A nanobody against the FKBP-type domain of trigger factor

How does one protein surface satisfy both oily rings and polar groups that are reluctant to give up their water? That was the problem posed by the FKBP-type PPIase domain of Helicobacter hepaticus trigger factor, where a cluster of phenylalanines sits among loops rich in charged side chains and backbone amides. The binder was a nanobody of 120 residues. Every structure here was modelled, and every effect on binding came from calculation rather than experiment.

The target sequence: DDTAQIDFEGFVDGKAFEGGKGENFNLAIGSNQFIPGFEDALIGMKNGEKRTIKVTFPEQYQAKHLAGKEASFDVTLHKILQKELP

The starting nanobody: QVQLQESGGGLVQPGGSLRLSCAASGSSISRYYVGWYRQDPGKGRELVALITTGGRTEYAGSVKGRFTISRDNAKNTVYLEMSSLKPEDTAVYYCNAFLPGLYGRDAGFWGQGTQVTVSS

Computed backbone of the complex, before any changes:
Amino acid sequence: DDTAQIDFEGFVDGKAFEGGKGENFNLAIGSNQFIPGFEDALIGMKNGEKRTIKVTFPEQYQAKHLAGKEASFDVTLHKILQKELP
Amino acid sequence: QVQLQESGGGLVQPGGSLRLSCAASGSSISRYYVGWYRQDPGKGRELVALITTGGRTEYAGSVKGRFTISRDNAKNTVYLEMSSLKPEDTAVYYCNAFLPGLYGRDAGFWGQGTQVTVSS
């Protein structure tokens, strides 16, 4: 139940798409919050590492202008956060 | 984290109009895409309207020309103007705020819903 803290910026057809940038986003590993393939493409990243990944929005994605399109995401992994209870 | 509260639902006659509001708190709605969904009893939720951070809108075919989604970032609120309402528009309406790249309706933040009933 680790959490990855990431920055990301998404591009379709070489252009950043509206709202596709996030900073210090806490991604719960295994949650599948992002579109299919996103989490798998981060496997092996080290703290501080930057990676460009390519994933495809599902055909049934809720935003029609993105549905079915190949996107690239520039991702920075800041750190892995462990779940802690007080 | 953003919390969402829908309002503006009610009982209206066929052909009538309603304006739904999705008021956000906790943080700014301006960073999110917002969709309005509706749900009939016993069915899944249907996306009826979506607005991007830059104001681009998309509609389900069943409501195009009758519903208008808009955003007012100064009031931290997204609206759904519904006109020419039909009995088949009867449903609980939900707003959802999400970042592009999130998959499925379980991602992002949801309101509690507001009932719209169109009946003569």

Numbering runs sequentially along each chain, not by an antibody scheme. Each candidate was made from the working design, the best one so far, and compared with it.

We begin in CDR3, where introducing p.Gly101Val and p.Leu102Gln gave a predicted improvement in binding. Glycine had offered only backbone hydrogen bonds. Valine kept the one to target Ile35 and settled against Phe8, Phe34, Phe38 and Phe73, while the bond to target Tyr61 passed to binder Pro100. Gln102 lost leucine's contact with target Gln33 but still touched Phe34 and bonded to Tyr61. Burying valine among aromatic rings was the likely benefit, though the mutations were not tested separately. Both were carried forward.

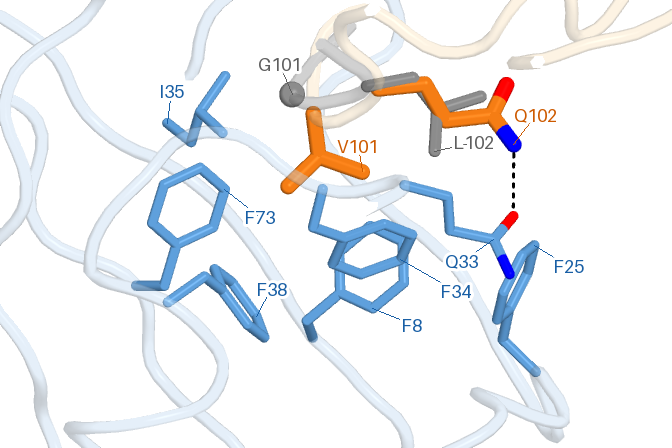
The p.Gly101Val and p.Leu102Gln mutations, old side chains gray and new ones orange, with target residues including Phe8, Phe34, Phe38 and Phe73 in blue. Dashes in these pictures mark polar contacts in a single prediction; the text goes by what most predictions agree on, which may be fewer bonds.

Relative to this working design, p.Leu50Pro in CDR2 greatly weakened the predicted association. Leucine had rested on target Gln62 and Ala63, whereas proline only grazed Gln62. Hydrogen bonds from binder Glu58 to target His65 and binder Tyr59 to target Lys64 also went, suggesting that proline disturbed the surrounding strands.

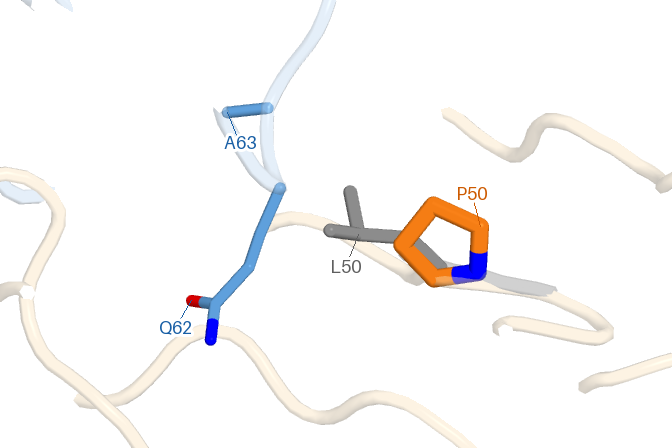
The p.Leu50Pro mutation beside target Gln62 and Ala63.

When p.Tyr33Arg was introduced in CDR1, modelled binding was sharply weakened. Tyrosine had lain against target Glu18, Ala63 and His65, hydrogen-bonding to the Glu18 backbone and to His65. Arginine might seem a natural partner for a glutamate, but this candidate could not be placed reliably on the target, so its contacts were unknown.

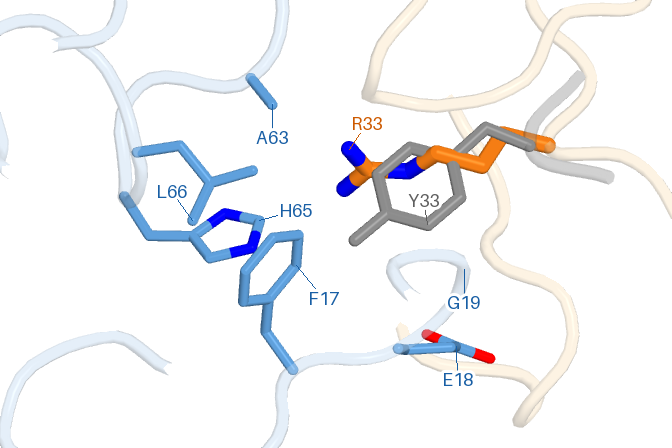
The p.Tyr33Arg mutation with target Glu18, Ala63 and His65.

Given p.Pro100Asn and p.Tyr103Met in CDR3, the candidate was expected to fall far short of the working design. Asn100 made new hydrogen bonds to the backbone of target Glu18 and Gly19, and Met103 traded target Tyr61 for Phe34 and Pro36. Elsewhere, however, binder Leu47 and Leu50 left target Gln62, and binder Tyr33 left Ala63. Losing proline's rigidity may have cost more than the new bonds returned, though methionine could have shared the blame.

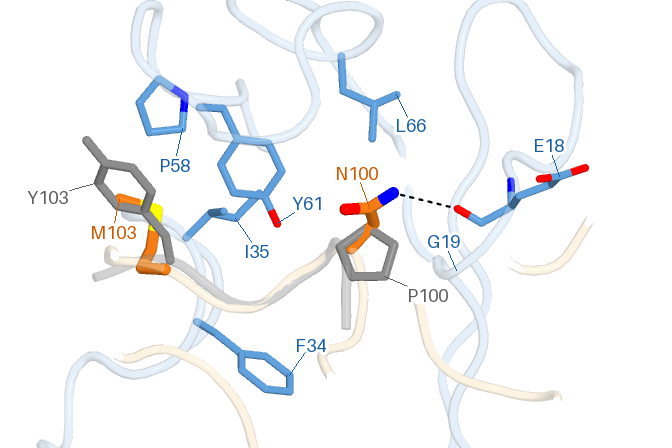
The p.Pro100Asn and p.Tyr103Met mutations among target Glu18, Gly19, Phe34, Ile35 and Tyr61.

Introducing p.Tyr59Gln in CDR2 brought no real shift in predicted binding. Both residues reached target Lys64 through their own backbone, which probably explains why the side chain mattered little. The working design kept its tyrosine.

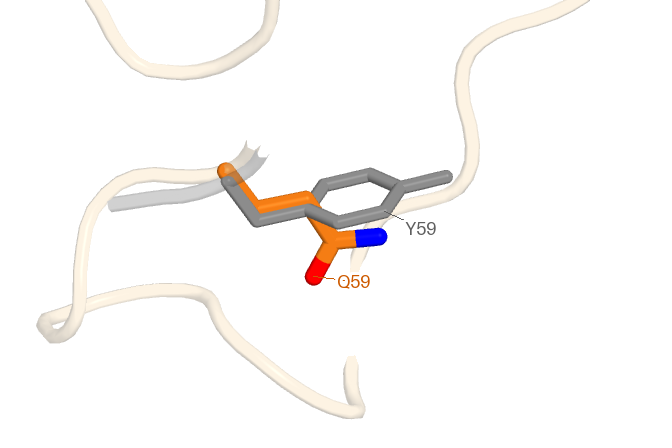
The p.Tyr59Gln mutation, with no target residue near enough to be drawn.

Compared with the working design, p.Pro100Leu weakened the computed association severely. Proline had fitted against target Phe17 and Gly19, with its backbone bonded to Tyr61. Leucine yielded no trustworthy complex, hinting that hydrophobicity could not replace a compact ring that restrains the loop.

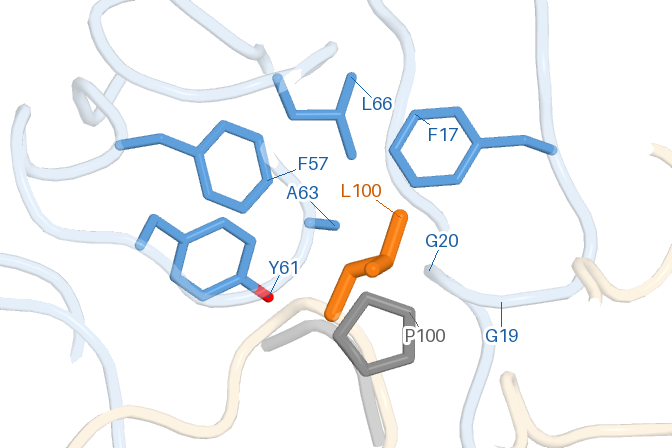
The p.Pro100Leu mutation near target Phe17, Gly19 and Tyr61.

With p.Leu50Phe, predicted binding was much weaker. The ring touched target Gln62 and Ala63 just as leucine had, but binder Thr53, Glu58 and Tyr59 lost hydrogen bonds to target Gly19, His65 and Lys64, respectively. Taken with proline, this suggested that position 50 needed the right shape for its CDR2 neighbours to sit properly.

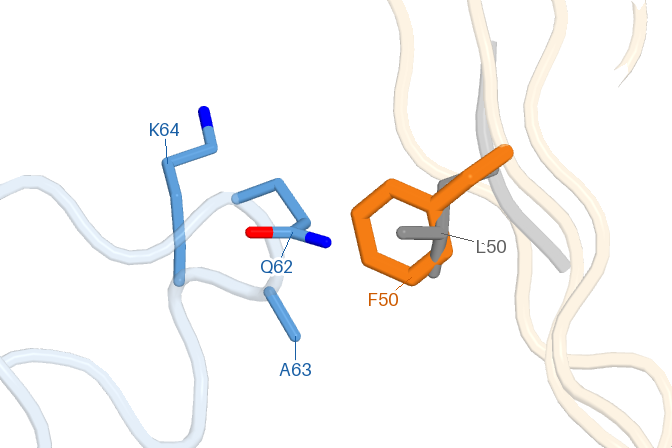
The p.Leu50Phe mutation beside target Gln62, Ala63 and Lys64.

Given p.Arg56Glu in CDR2 and p.Tyr103Asp in CDR3, the candidate was expected to trail the working design. Arg56 had leaned on target His65, and its replacement put a negative charge near target Glu18. Asp103 made only glancing contacts, giving up tyrosine's backbone bond to target Gln33 and its packing on Ile35, Pro58 and Tyr61. Repulsion and lost packing could both have contributed.

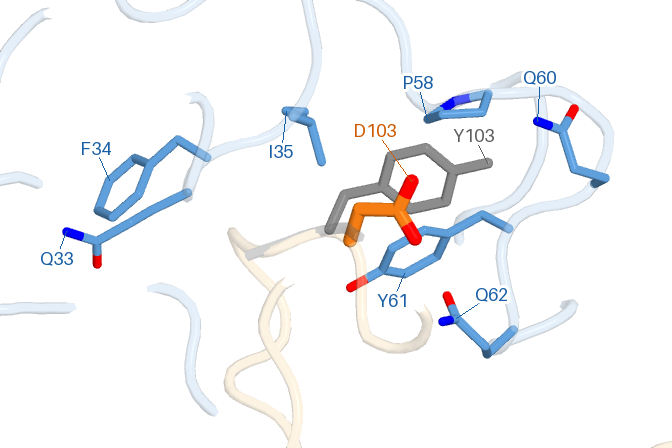
The p.Tyr103Asp mutation with target Gln33, Ile35, Pro58 and Tyr61.

Introducing p.Tyr33Lys and p.Tyr103Trp produced a steep predicted decline in binding. One tyrosine had spanned target Glu18 and His65, the other had covered Ile35 and Pro58, and without them no dependable arrangement emerged. Lysine echoed the earlier arginine result, but tryptophan's part could not be separated out.

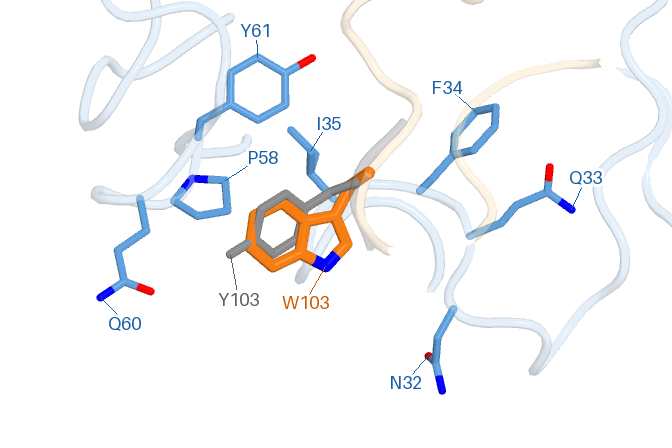
The p.Tyr103Trp mutation near target Gln33, Ile35, Pro58 and Tyr61.

Relative to the working design, p.Gly54Lys in CDR2 and p.Phe98Arg in CDR3 strengthened the predicted association. Lys54 kept glycine's backbone bond to target Glu18 and added packing against it, while binder Thr53 switched its hydrogen bonding from Gly19 to Glu18. Arg98 scarcely reached target Gln62, where phenylalanine had rested, and binder Val101 gained contact with target Ile35. A closer hold on Glu18 was a plausible cause, although neither mutation was tried alone. Both joined the working design.

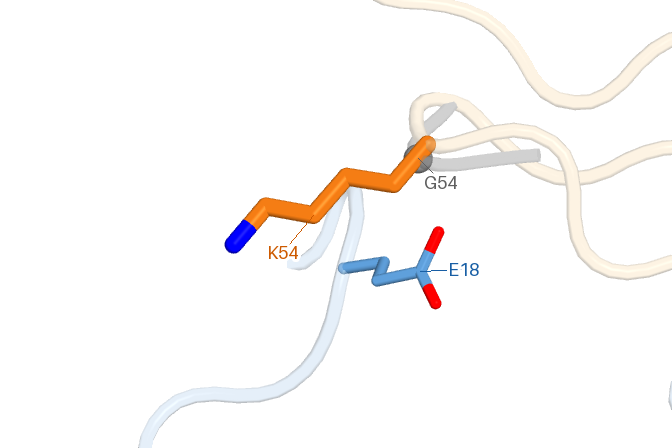
The p.Gly54Lys mutation beside target Glu18.

When p.Leu99Ile and p.Pro100Ala were introduced in CDR3, modelled binding fell a long way. Ile99 stayed on target Phe25 but exchanged Phe8 for Phe34, and Ala100 lost proline's contact with Phe17. Binder Val101 came away from target Ile35 and Phe38. A new salt bridge from binder Arg56 to target Glu18 apparently could not make up for the looser packing.

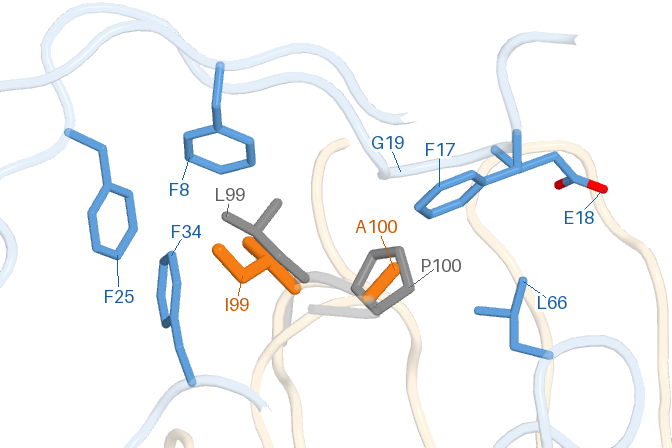
The p.Leu99Ile and p.Pro100Ala mutations with target Phe8, Phe17, Phe25 and Phe34.

Given p.Tyr33Phe, the candidate was expected to bind far less well than the working design. Here is a clean lesson, because only a hydroxyl was removed. The ring still lay on target Glu18, Ala63 and His65, but its hydrogen bonds vanished, along with some made by binder Glu58, Tyr59 and Gln102. The hydroxyl seemed to anchor a wider polar network.

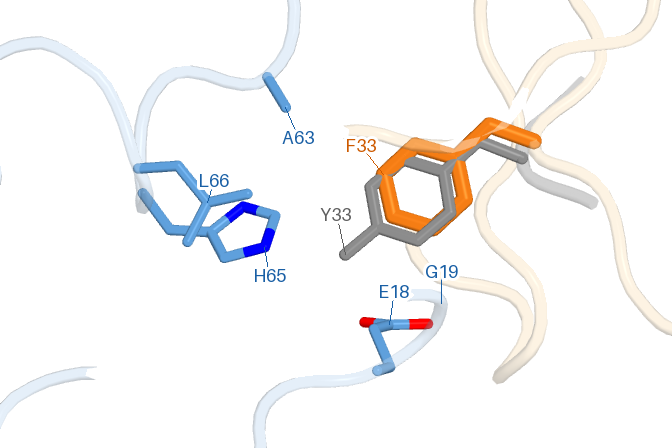
The p.Tyr33Phe mutation with target Glu18, Ala63 and His65.

Introducing p.Arg31Thr in CDR1 and p.Arg56Tyr in CDR2 brought a large predicted decline. Arg31 had only brushed target Gly19 and Lys21, and threonine made no lasting contact. Tyr56 hardly met target His65, where arginine had packed, and binder Glu58 and Tyr59 lost their bonds to His65 and Lys64. That pointed toward position 56, without isolating it.

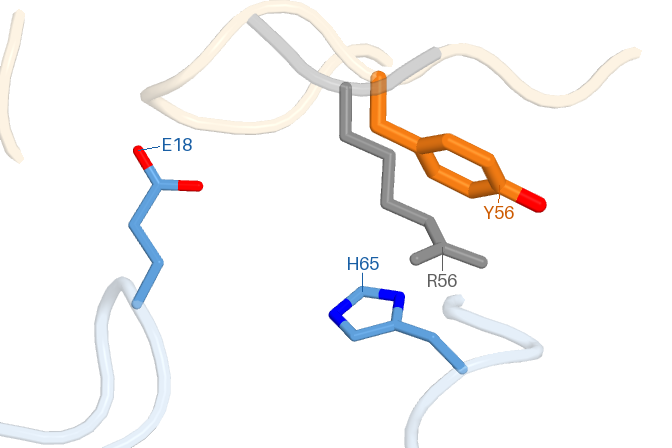
The p.Arg56Tyr mutation near target Glu18 and His65.

Against the working design, p.Tyr33Ala and p.Glu58Val greatly weakened the computed association. In CDR2, Glu58 had hydrogen-bonded to the backbone of target Lys64 and His65, and to the histidine side chain, a partner it shared with binder Tyr33. Neither new side chain could make such bonds, and no convincing complex was found.

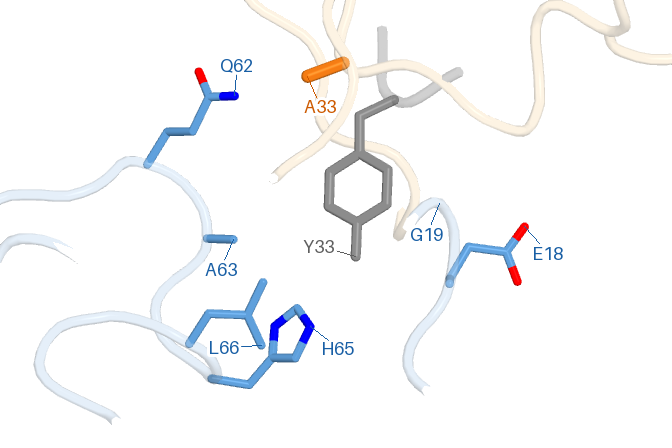
The p.Tyr33Ala mutation with target Glu18, Ala63 and His65.

When p.Tyr103Gln was introduced, predicted binding improved. Glutamine preserved the backbone bond to target Gln33 and the packing on Ile35, Pro36 and Tyr61, exchanging Pro58 for Phe34. Its amide also hydrogen-bonded to the backbone of target Asn32 and Phe34. A neutral side chain with this reach apparently satisfied the loop in a way that methionine and aspartate had not. The mutation was carried forward.

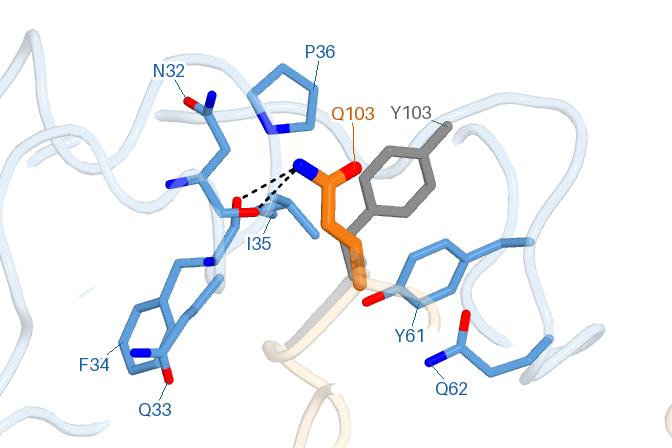
The p.Tyr103Gln mutation with target Asn32, Gln33, Phe34 and Ile35.

Given p.Gln102Phe, the candidate was expected to fall well below the new working design. The ring added contacts with target Phe25 and Gln33, but the backbone bond to Gln62 disappeared and binder Val101 lost target Ile35. The extra bulk may have unseated the loop.

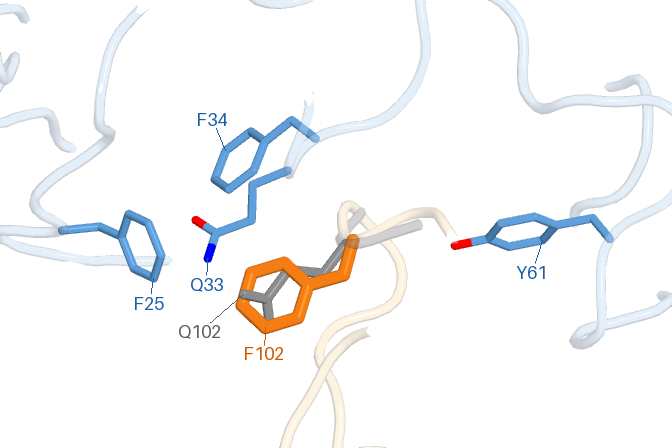
The p.Gln102Phe mutation with target Phe25, Gln33, Phe34 and Tyr61.

Introducing p.Arg98Val and p.Gly104Gln in CDR3 gave a marked drop in predicted binding. Val98 lost even arginine's faint touch on target Gln62. Gln104 packed there instead, whereas glycine had skimmed target Asn32 and Gln33. Binder Val101 again lost Ile35, perhaps because the loop changed shape, but the contacts did not fully explain so large a drop.

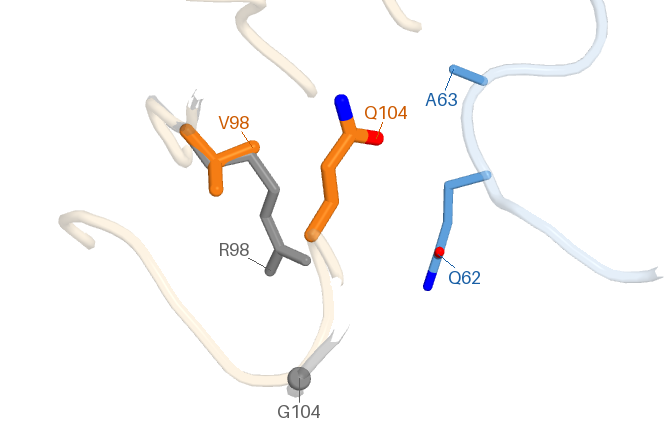
The p.Arg98Val and p.Gly104Gln mutations near target Gln62 and Ala63, with the old binder laid onto the new pose.

The best design overall therefore carried p.Gly54Lys, p.Phe98Arg, p.Gly101Val, p.Leu102Gln and p.Tyr103Gln. It was predicted to bind far better than the starting nanobody, through a confidently modelled interface.

The final sequence: QVQLQESGGGLVQPGGSLRLSCAASGSSISRYYVGWYRQDPGKGRELVALITTKGRTEYAGSVKGRFTISRDNAKNTVYLEMSSLKPEDTAVYYCNARLPVQQGRDAGFWGQGTQVTVSS

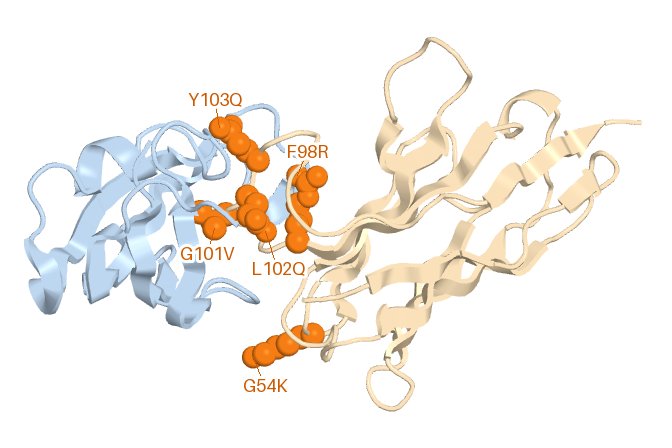
The whole final complex, with the target pale blue, the binder pale orange and side chains that differ from the start as orange spheres.

So what did this target want? In CDR3, the predictions favored a compact hydrophobic residue, Val101, in the target's phenylalanine cluster, supported by Leu99 and a rigid Pro100. They favored glutamine over phenylalanine at binder position 102, and a glutamine at 103 to bond with the target backbone from Asn32 to Phe34. On the polar side, they favored binder Tyr33 with its hydroxyl, Thr52, Thr53 and Lys54 around target Glu18, Arg56 and Glu58 at target His65, and leucine at binder position 50. Binder position 59, working through its backbone, tolerated a change.

The predictions disfavored replacing binder Tyr33 or Pro100, placing bulky rings at 50 or 102, and, less certainly, bringing negative charge near target Glu18. Above all, they gave little reward for a new contact when the packing and hydrogen bonds around it were lost.